Engineer: The target is a VRR-NUC domain-containing protein, with this sequence: MQNLSEHKHAILFANWLRENNYTFHHSPNETFTKFHNVRRKNTLEGVSKGFPDYCIILKRGSLLFIELKKERGKKGGLNGSKISPEQDNWISQLGNLDNVGAYFAHGFEEAKRIVMECENL

The starting minibinder is: NEDEEEVHRRLDRIQRILYLIFGEDEPLEPSDPEYQRLFQELVQEIKENAPFFKEFARKAEEEEKANQ

Computed backbone of the complex, before any changes:
Amino acid sequence: MQNLSEHKHAILFANWLRENNYTFHHSPNETFTKFHNVRRKNTLEGVSKGFPDYCIILKRGSLLFIELKKERGKKGGLNGSKISPEQDNWISQLGNLDNVGAYFAHGFEEAKRIVMECENL
Amino acid sequence: NEDEEEVHRRLDRIQRILYLIFGEDEPLEPSDPEYQRLFQELVQEIKENAPFFKEFARKAEEEEKANQ
Repeated sequence: MQNLSEHKHAILFANWLRENNYTFHHSPNETFTKFHNVRRKNTLEGVSKGFPDYCIILKRGSLLFIELKKERGKKGGLNGSKISPEQDNWISQLGNLDNVGAYFAHGFEEAKRIVMECENL
Repeated sequence: NEDEEEVHRRLDRIQRILYLIFGEDEPLEPSDPEYQRLFQELVQEIKENAPFFKEFARKAEEEEKANQ
């Protein structure tokens, strides 16, 4: 069951990236419906997985991957969000590459903060 | 412009490989030979594209400065 607020946060973040002249790629499920290899075809039939939602080119020239999650609860918890071992793995391995950052972002404001902080590295 | 379109094509290739490894109904396990092959391909794509992304960002920043 997909949370409506997560979709709204994704829209807000994409709009903010465009307003600030970032070049980025966002891969919603619908963009993969026309791919024809066996693995892609099975995935594209309506299943959302822990996949990096955004791939962003920072102005300092680094590549930034962001997986957008639900906004945190009022006490700072995950608010029902799950981080799978597979997501931890790709975040860790991507972050070890030169000039690459990879993070979970819980909501639009956190995603925005991460982009700004990564520009200052 | 033409550089921006090329950036999107390169980013799309990288994200497709990520999707094949991690974005499917059943993500590949690290013990799967296909996982290792695709991850090596991902690393190679990022390395091959890094100079292009750096130059793109440099040109974009120079254009912003010139417009100030």

Analyst: All structures and effects here are model predictions, untested by experiment.

Engineer: What do L18N and E64R do to the binder?

Analyst: The modelled interaction gets much stronger. In helix 1, L18 lay against target F51, F65 and L94; N18 instead meets P52 and W90, hydrogen-bonding to W90. In helix 2, R64 trades a salt bridge with target K59 for a hydrogen bond to the target's N21 backbone, despite the like charges. The new bonds may anchor both helices, though neither change is isolated. This becomes the baseline.

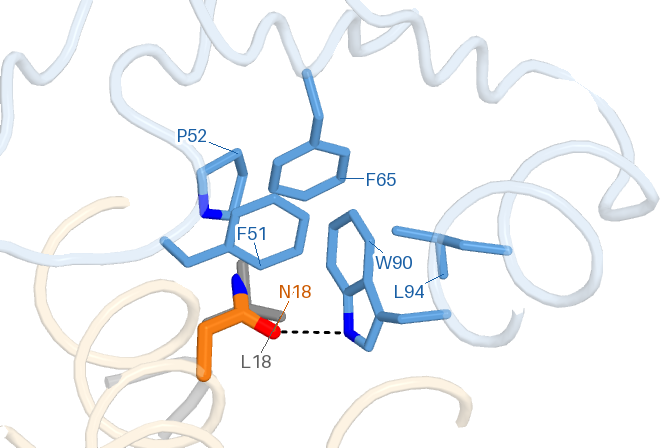
L18N near target F51, P52, F65, W90 and L94, with the old side chain gray, the new one orange and target residues blue. Here and below, any dashes link polar atoms that lie close in one sampled model; the text counts only contacts that most of the models share.

Engineer: What about L11Y, K54M and R64E?

Analyst: They are predicted to weaken binding sharply, leaving no reliable pose. Binder L11 sat against target F24, H25 and I57, where tyrosine may be too bulky. However, the mutant also replaces K54, which touched target G61, and undoes R64. The baseline stays.

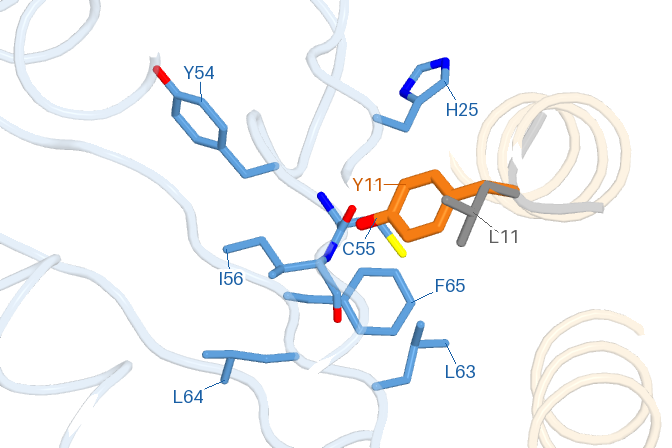
L11Y laid onto the baseline pose, near target H25, C55, L63 and F65.

Engineer: And V7A with P30S?

Analyst: This is expected to be a stronger binder, and becomes the baseline. V7 rested on target I57; A7 only grazes I57 and T23, while binder L11 gains contact with T23 and binder F56 with I57. The smaller side chain may let its neighbors settle closer. Loop residue 30 brushes target E86 and N89 either way, but binder E29 no longer sits close to like-charged E86, which could also help.

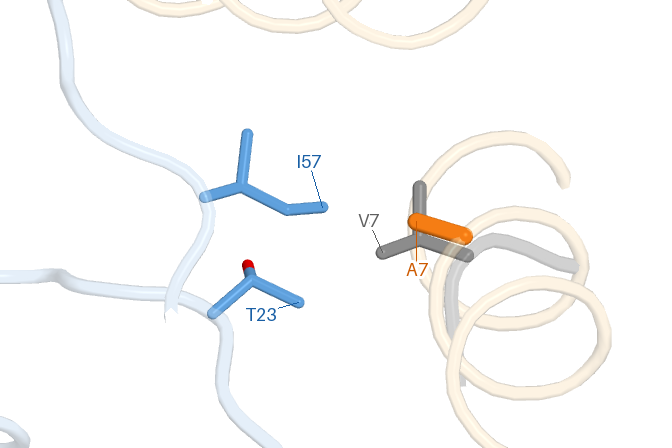
V7A beside target T23 and I57.

Engineer: How does L11S with I46V fare?

Analyst: The modelled interaction gets far weaker, with no convincing placement. L11 covered target T23, F24, H25 and I57, and I46 in helix 2 met target L63 and F65. Shrinking both probably leaves hydrophobic surface uncovered. Neither is kept.

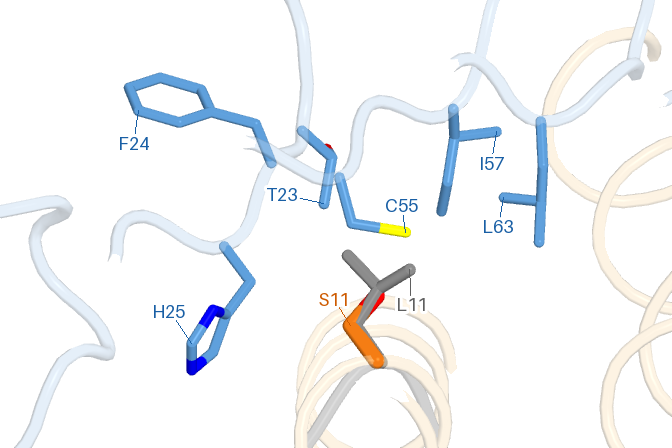
L11S laid onto the baseline pose, near target T23, F24, H25 and I57.

Engineer: Suppose we make E4L, L11F and F39L.

Analyst: Predicted binding weakens greatly and the pose becomes uncertain, so we drop them. E4 only skimmed target T23, whereas F39 lay against target W90, Q93 and L94. A rigid ring may fit poorly in L11's place, but the other changes could contribute.

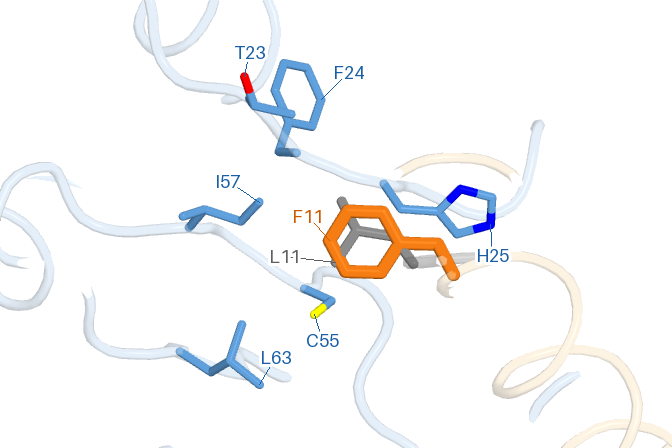
L11F near target T23, F24, H25 and I57.

Engineer: What happens with E5K and I14L?

Analyst: The modelled interaction is essentially unchanged, and the baseline stands. Binder position 5 has no lasting target contact with either charge. I14 rested on target F65, while L14 just reaches C55 and L63, suggesting some latitude in hydrophobic shape here.

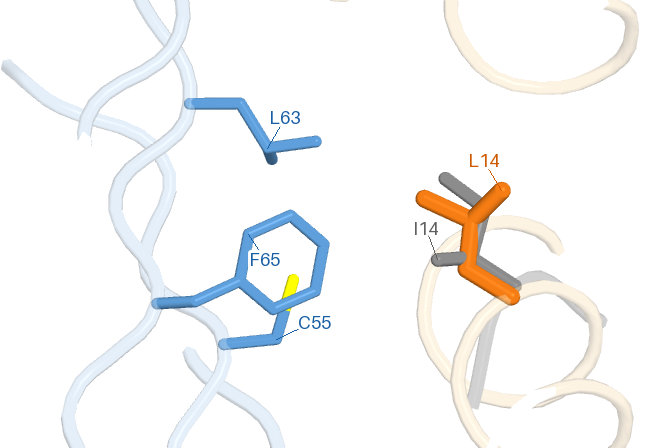
I14L near target C55, L63 and F65.

Engineer: And A7L together with F39L?

Analyst: Expect a much weaker binder, with no dependable pose. Leucine may crowd the space A7 leaves beside target T23 and I57, and F39L removes the ring lying against target W90, Q93 and L94. Their effects can't be separated, and we keep the baseline.

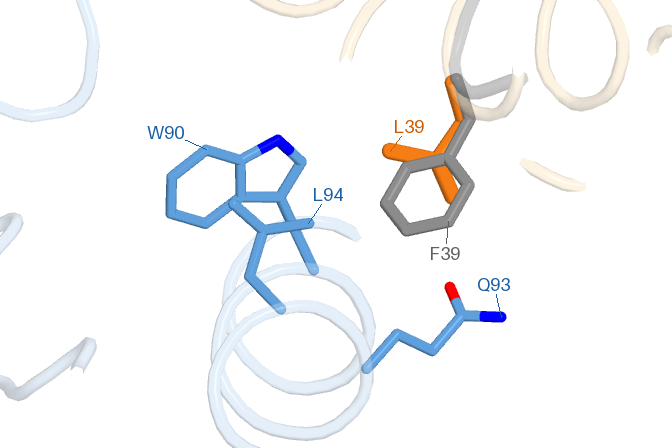
F39L laid onto the baseline pose, near target W90, Q93 and L94.

Engineer: What if L11F is paired with N18S?

Analyst: That is predicted to weaken binding greatly, so it is discarded. The binder shifts: F11 reaches target C55 but loses T23, and S18 touches target F51, giving up P52 and the W90 hydrogen bond. Binder Q15 also loses its bond to the target's P52 backbone. Helix 1 seems to lose several anchors together.

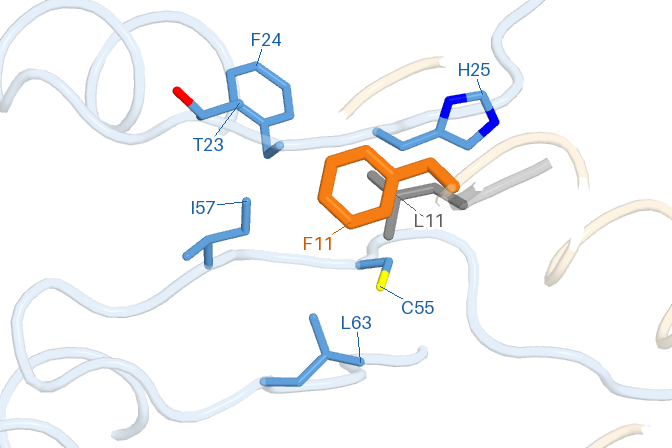
L11F among target T23, F24, H25, C55 and I57.

Engineer: How about Y19W and E29P?

Analyst: Predicted binding stays about level. Y19 grazed target V47 and S48, and W19 grazes S27 and G50, so the larger ring finds little to grip. Loop position 29 remains marginal to target E86. Binder S30 and Y35 gain hydrogen bonds to target N89 and Q93, but binder L42 loses target L94. The baseline holds.

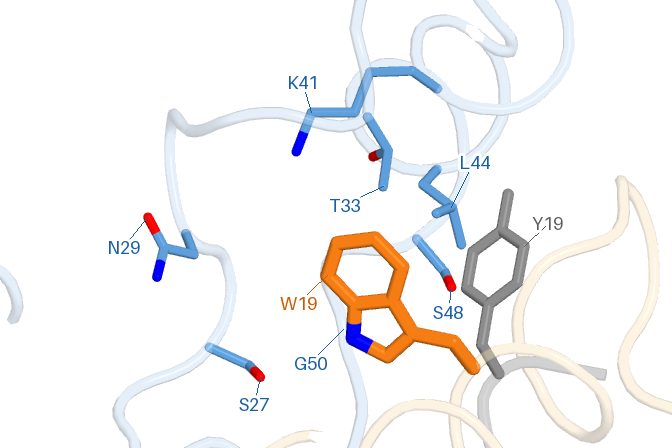
Y19W near target S27, S48 and G50.

Engineer: What does L11S do alongside Y19I?

Analyst: The modelled interaction becomes much weaker, without a clear pose. Y19 had only light contact with target V47 and S48, so the likelier cause is small, polar serine failing to cover target T23, F24, H25 and I57 as leucine did. Both are dropped.

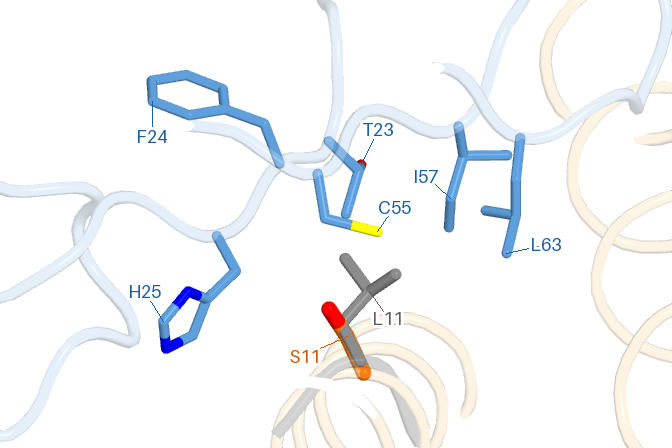
L11S laid onto the baseline pose, beside target T23, F24, H25 and I57.

Engineer: And R16Q, Y19W and F53Y?

Analyst: This is expected to be a weaker binder, so the baseline remains. Neither R16 nor Q16 holds a target contact, and W19 loses the light touch on target V47 and S48. Y53 meets target I57 and L63 just as F53 did. Its hydroxyl may suit those nonpolar neighbors poorly, but the contacts don't settle the cause.

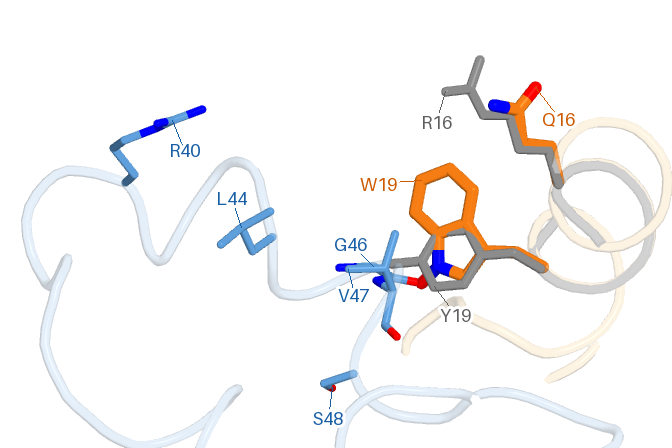
Y19W and R16Q near target R40, L44, V47 and S48.

Engineer: What comes of L20T, F39L and I46L?

Analyst: They are predicted to strengthen binding, giving a new baseline. I46 met target L63 and F65; L46 reaches F65, L94, L97 and V100. L39 keeps target W90 and Q93 but releases L94, and position 20 has no stable contact either way. Binder Q15 gains target F65, and binder Y19 gains H25 and F51. Leucine at 46 may fit this hydrophobic patch better and compensate at L94, though nothing isolates it. Evidently F39L can be accommodated, despite its earlier showings.

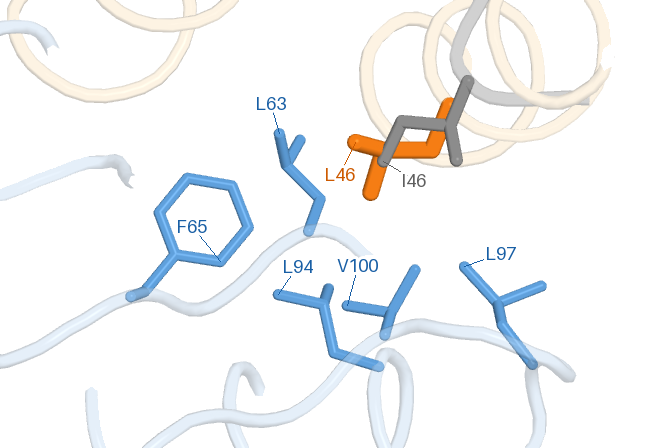
I46L near target L63, F65, L94, L97 and V100.

Engineer: What about L28Q, S30L and F56L?

Analyst: The modelled interaction gets far weaker, with no trustworthy pose. In the binder's loop, L28 brushed target E86, while S30 nestled against it with a backbone hydrogen bond. F56 covered target T23 and I57. Disturbing the loop or losing that ring could each matter. None is retained.

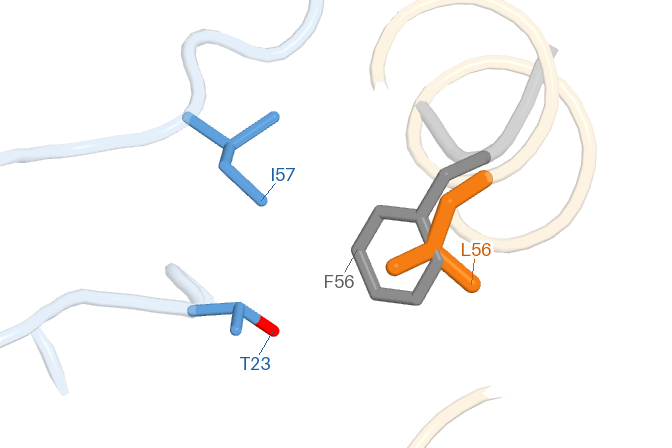
F56L laid onto the baseline pose, beside target T23 and I57.

Engineer: And S30L with Q40L and F56A?

Analyst: This too is expected to bind much more weakly, and no pose is well defined. Q40 hardly reached target Q93, while alanine cannot span target T23 and I57 like F56. With S30 and F56 again replaced together, either could be responsible. The baseline stays.

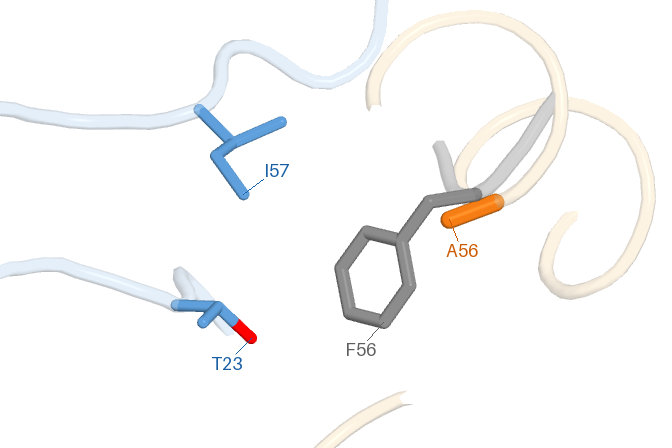
F56A laid onto the baseline pose, beside target T23 and I57.

Engineer: How do Q15L, R16S and Q40L turn out?

Analyst: Predicted binding weakens, so they aren't kept. L15 still touches target H25 and C55, but loses F65 and cannot make glutamine's hydrogen bond to the P52 backbone. S16 and L40 lose faint contacts with target E45 and Q93. Binder D12 gains a bond to target H25, apparently not enough to replace Q15's polar anchor.

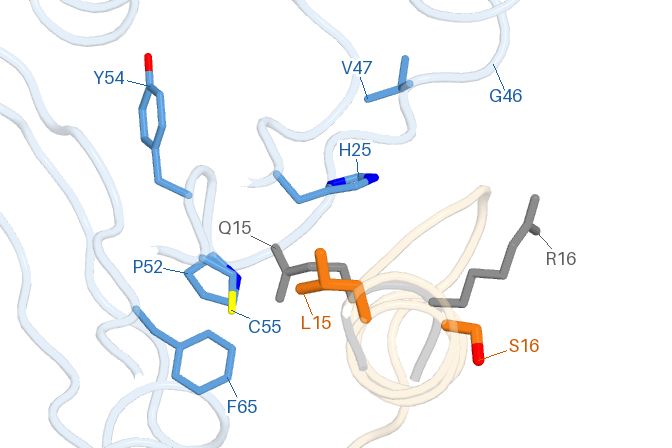
Q15L and R16S near target H25, P52, C55 and F65.

Engineer: Suppose helix 2 takes K47F, K54A and E61A.

Analyst: The modelled interaction weakens drastically, and the binder has no settled position. K47 lay along target L97, K54 skimmed target G61, and E61 formed a salt bridge with target K59. Alanine can't make that bridge, and removing three charges may also unsettle the helix. We keep the baseline.

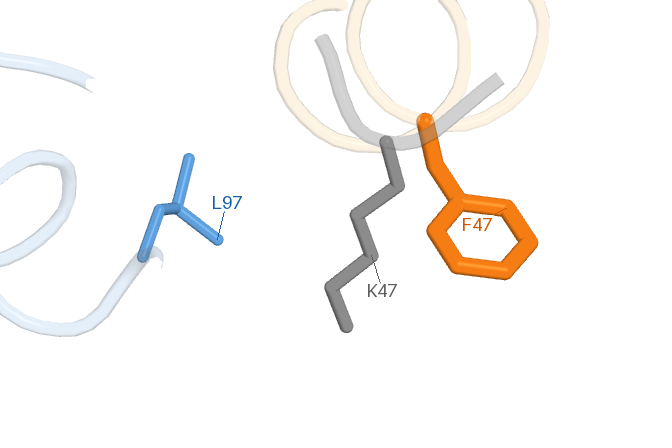
K47F laid onto the baseline pose, beside target L97.

Engineer: And L11I with F53L?

Analyst: They are predicted to weaken binding severely, leaving no credible pose. L11 and F53 both met target I57, with L11 also on T23, F24 and H25, and F53 on L63. Both replacements are hydrophobic, so shape probably matters: isoleucine branches nearer the backbone, and leucine lacks the broad ring. Neither is kept.

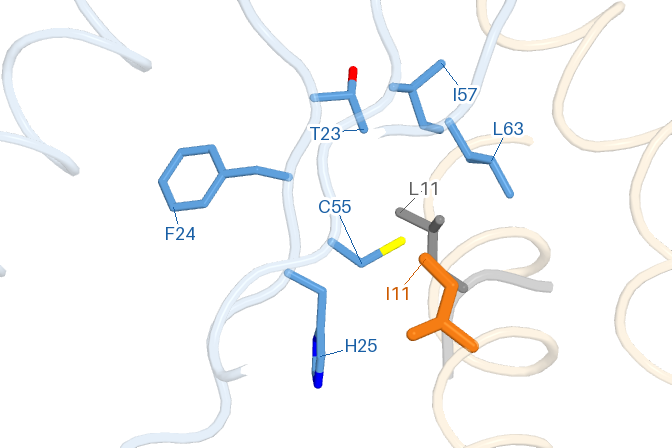
L11I near target T23, F24, H25 and I57.

Engineer: Which design is best overall?

Analyst: The baseline carrying V7A, L18N, L20T, P30S, F39L, I46L and E64R. It has a confidently modelled interface and is expected to be a much stronger binder than the start: NEDEEEAHRRLDRIQRINYTIFGEDEPLESSDPEYQRLLQELVQELKENAPFFKEFARKAEEERKANQ

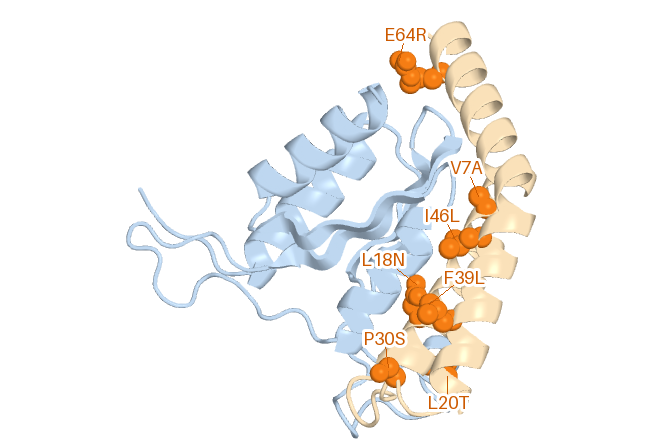
The final complex, with the target pale blue, the binder pale orange and side chains that differ from the start as orange spheres.

Engineer: So what does this target want from a binder?

Analyst: The predictions favor well-fitted hydrophobic side chains alongside a few polar anchors. Around target T23, H25, I57 and L63, they favor binder L11, aromatic F53 and F56, and a small residue at 7. Binder L46 suits target F65, L94, L97 and V100, with L39 and F22 against target W90.

For polar anchors, they favor binder Q15 bonding to the target's P52 backbone, N18 to target W90, a loop with S30 beside target E86, and E61 pairing with target K59.

They disfavor replacing L11, whether with something larger, smaller or differently branched, as well as shrinking F53 or F56, putting leucine at 7, or stripping those anchors. Because changes always came in groups, each of these single-position preferences remains an inference.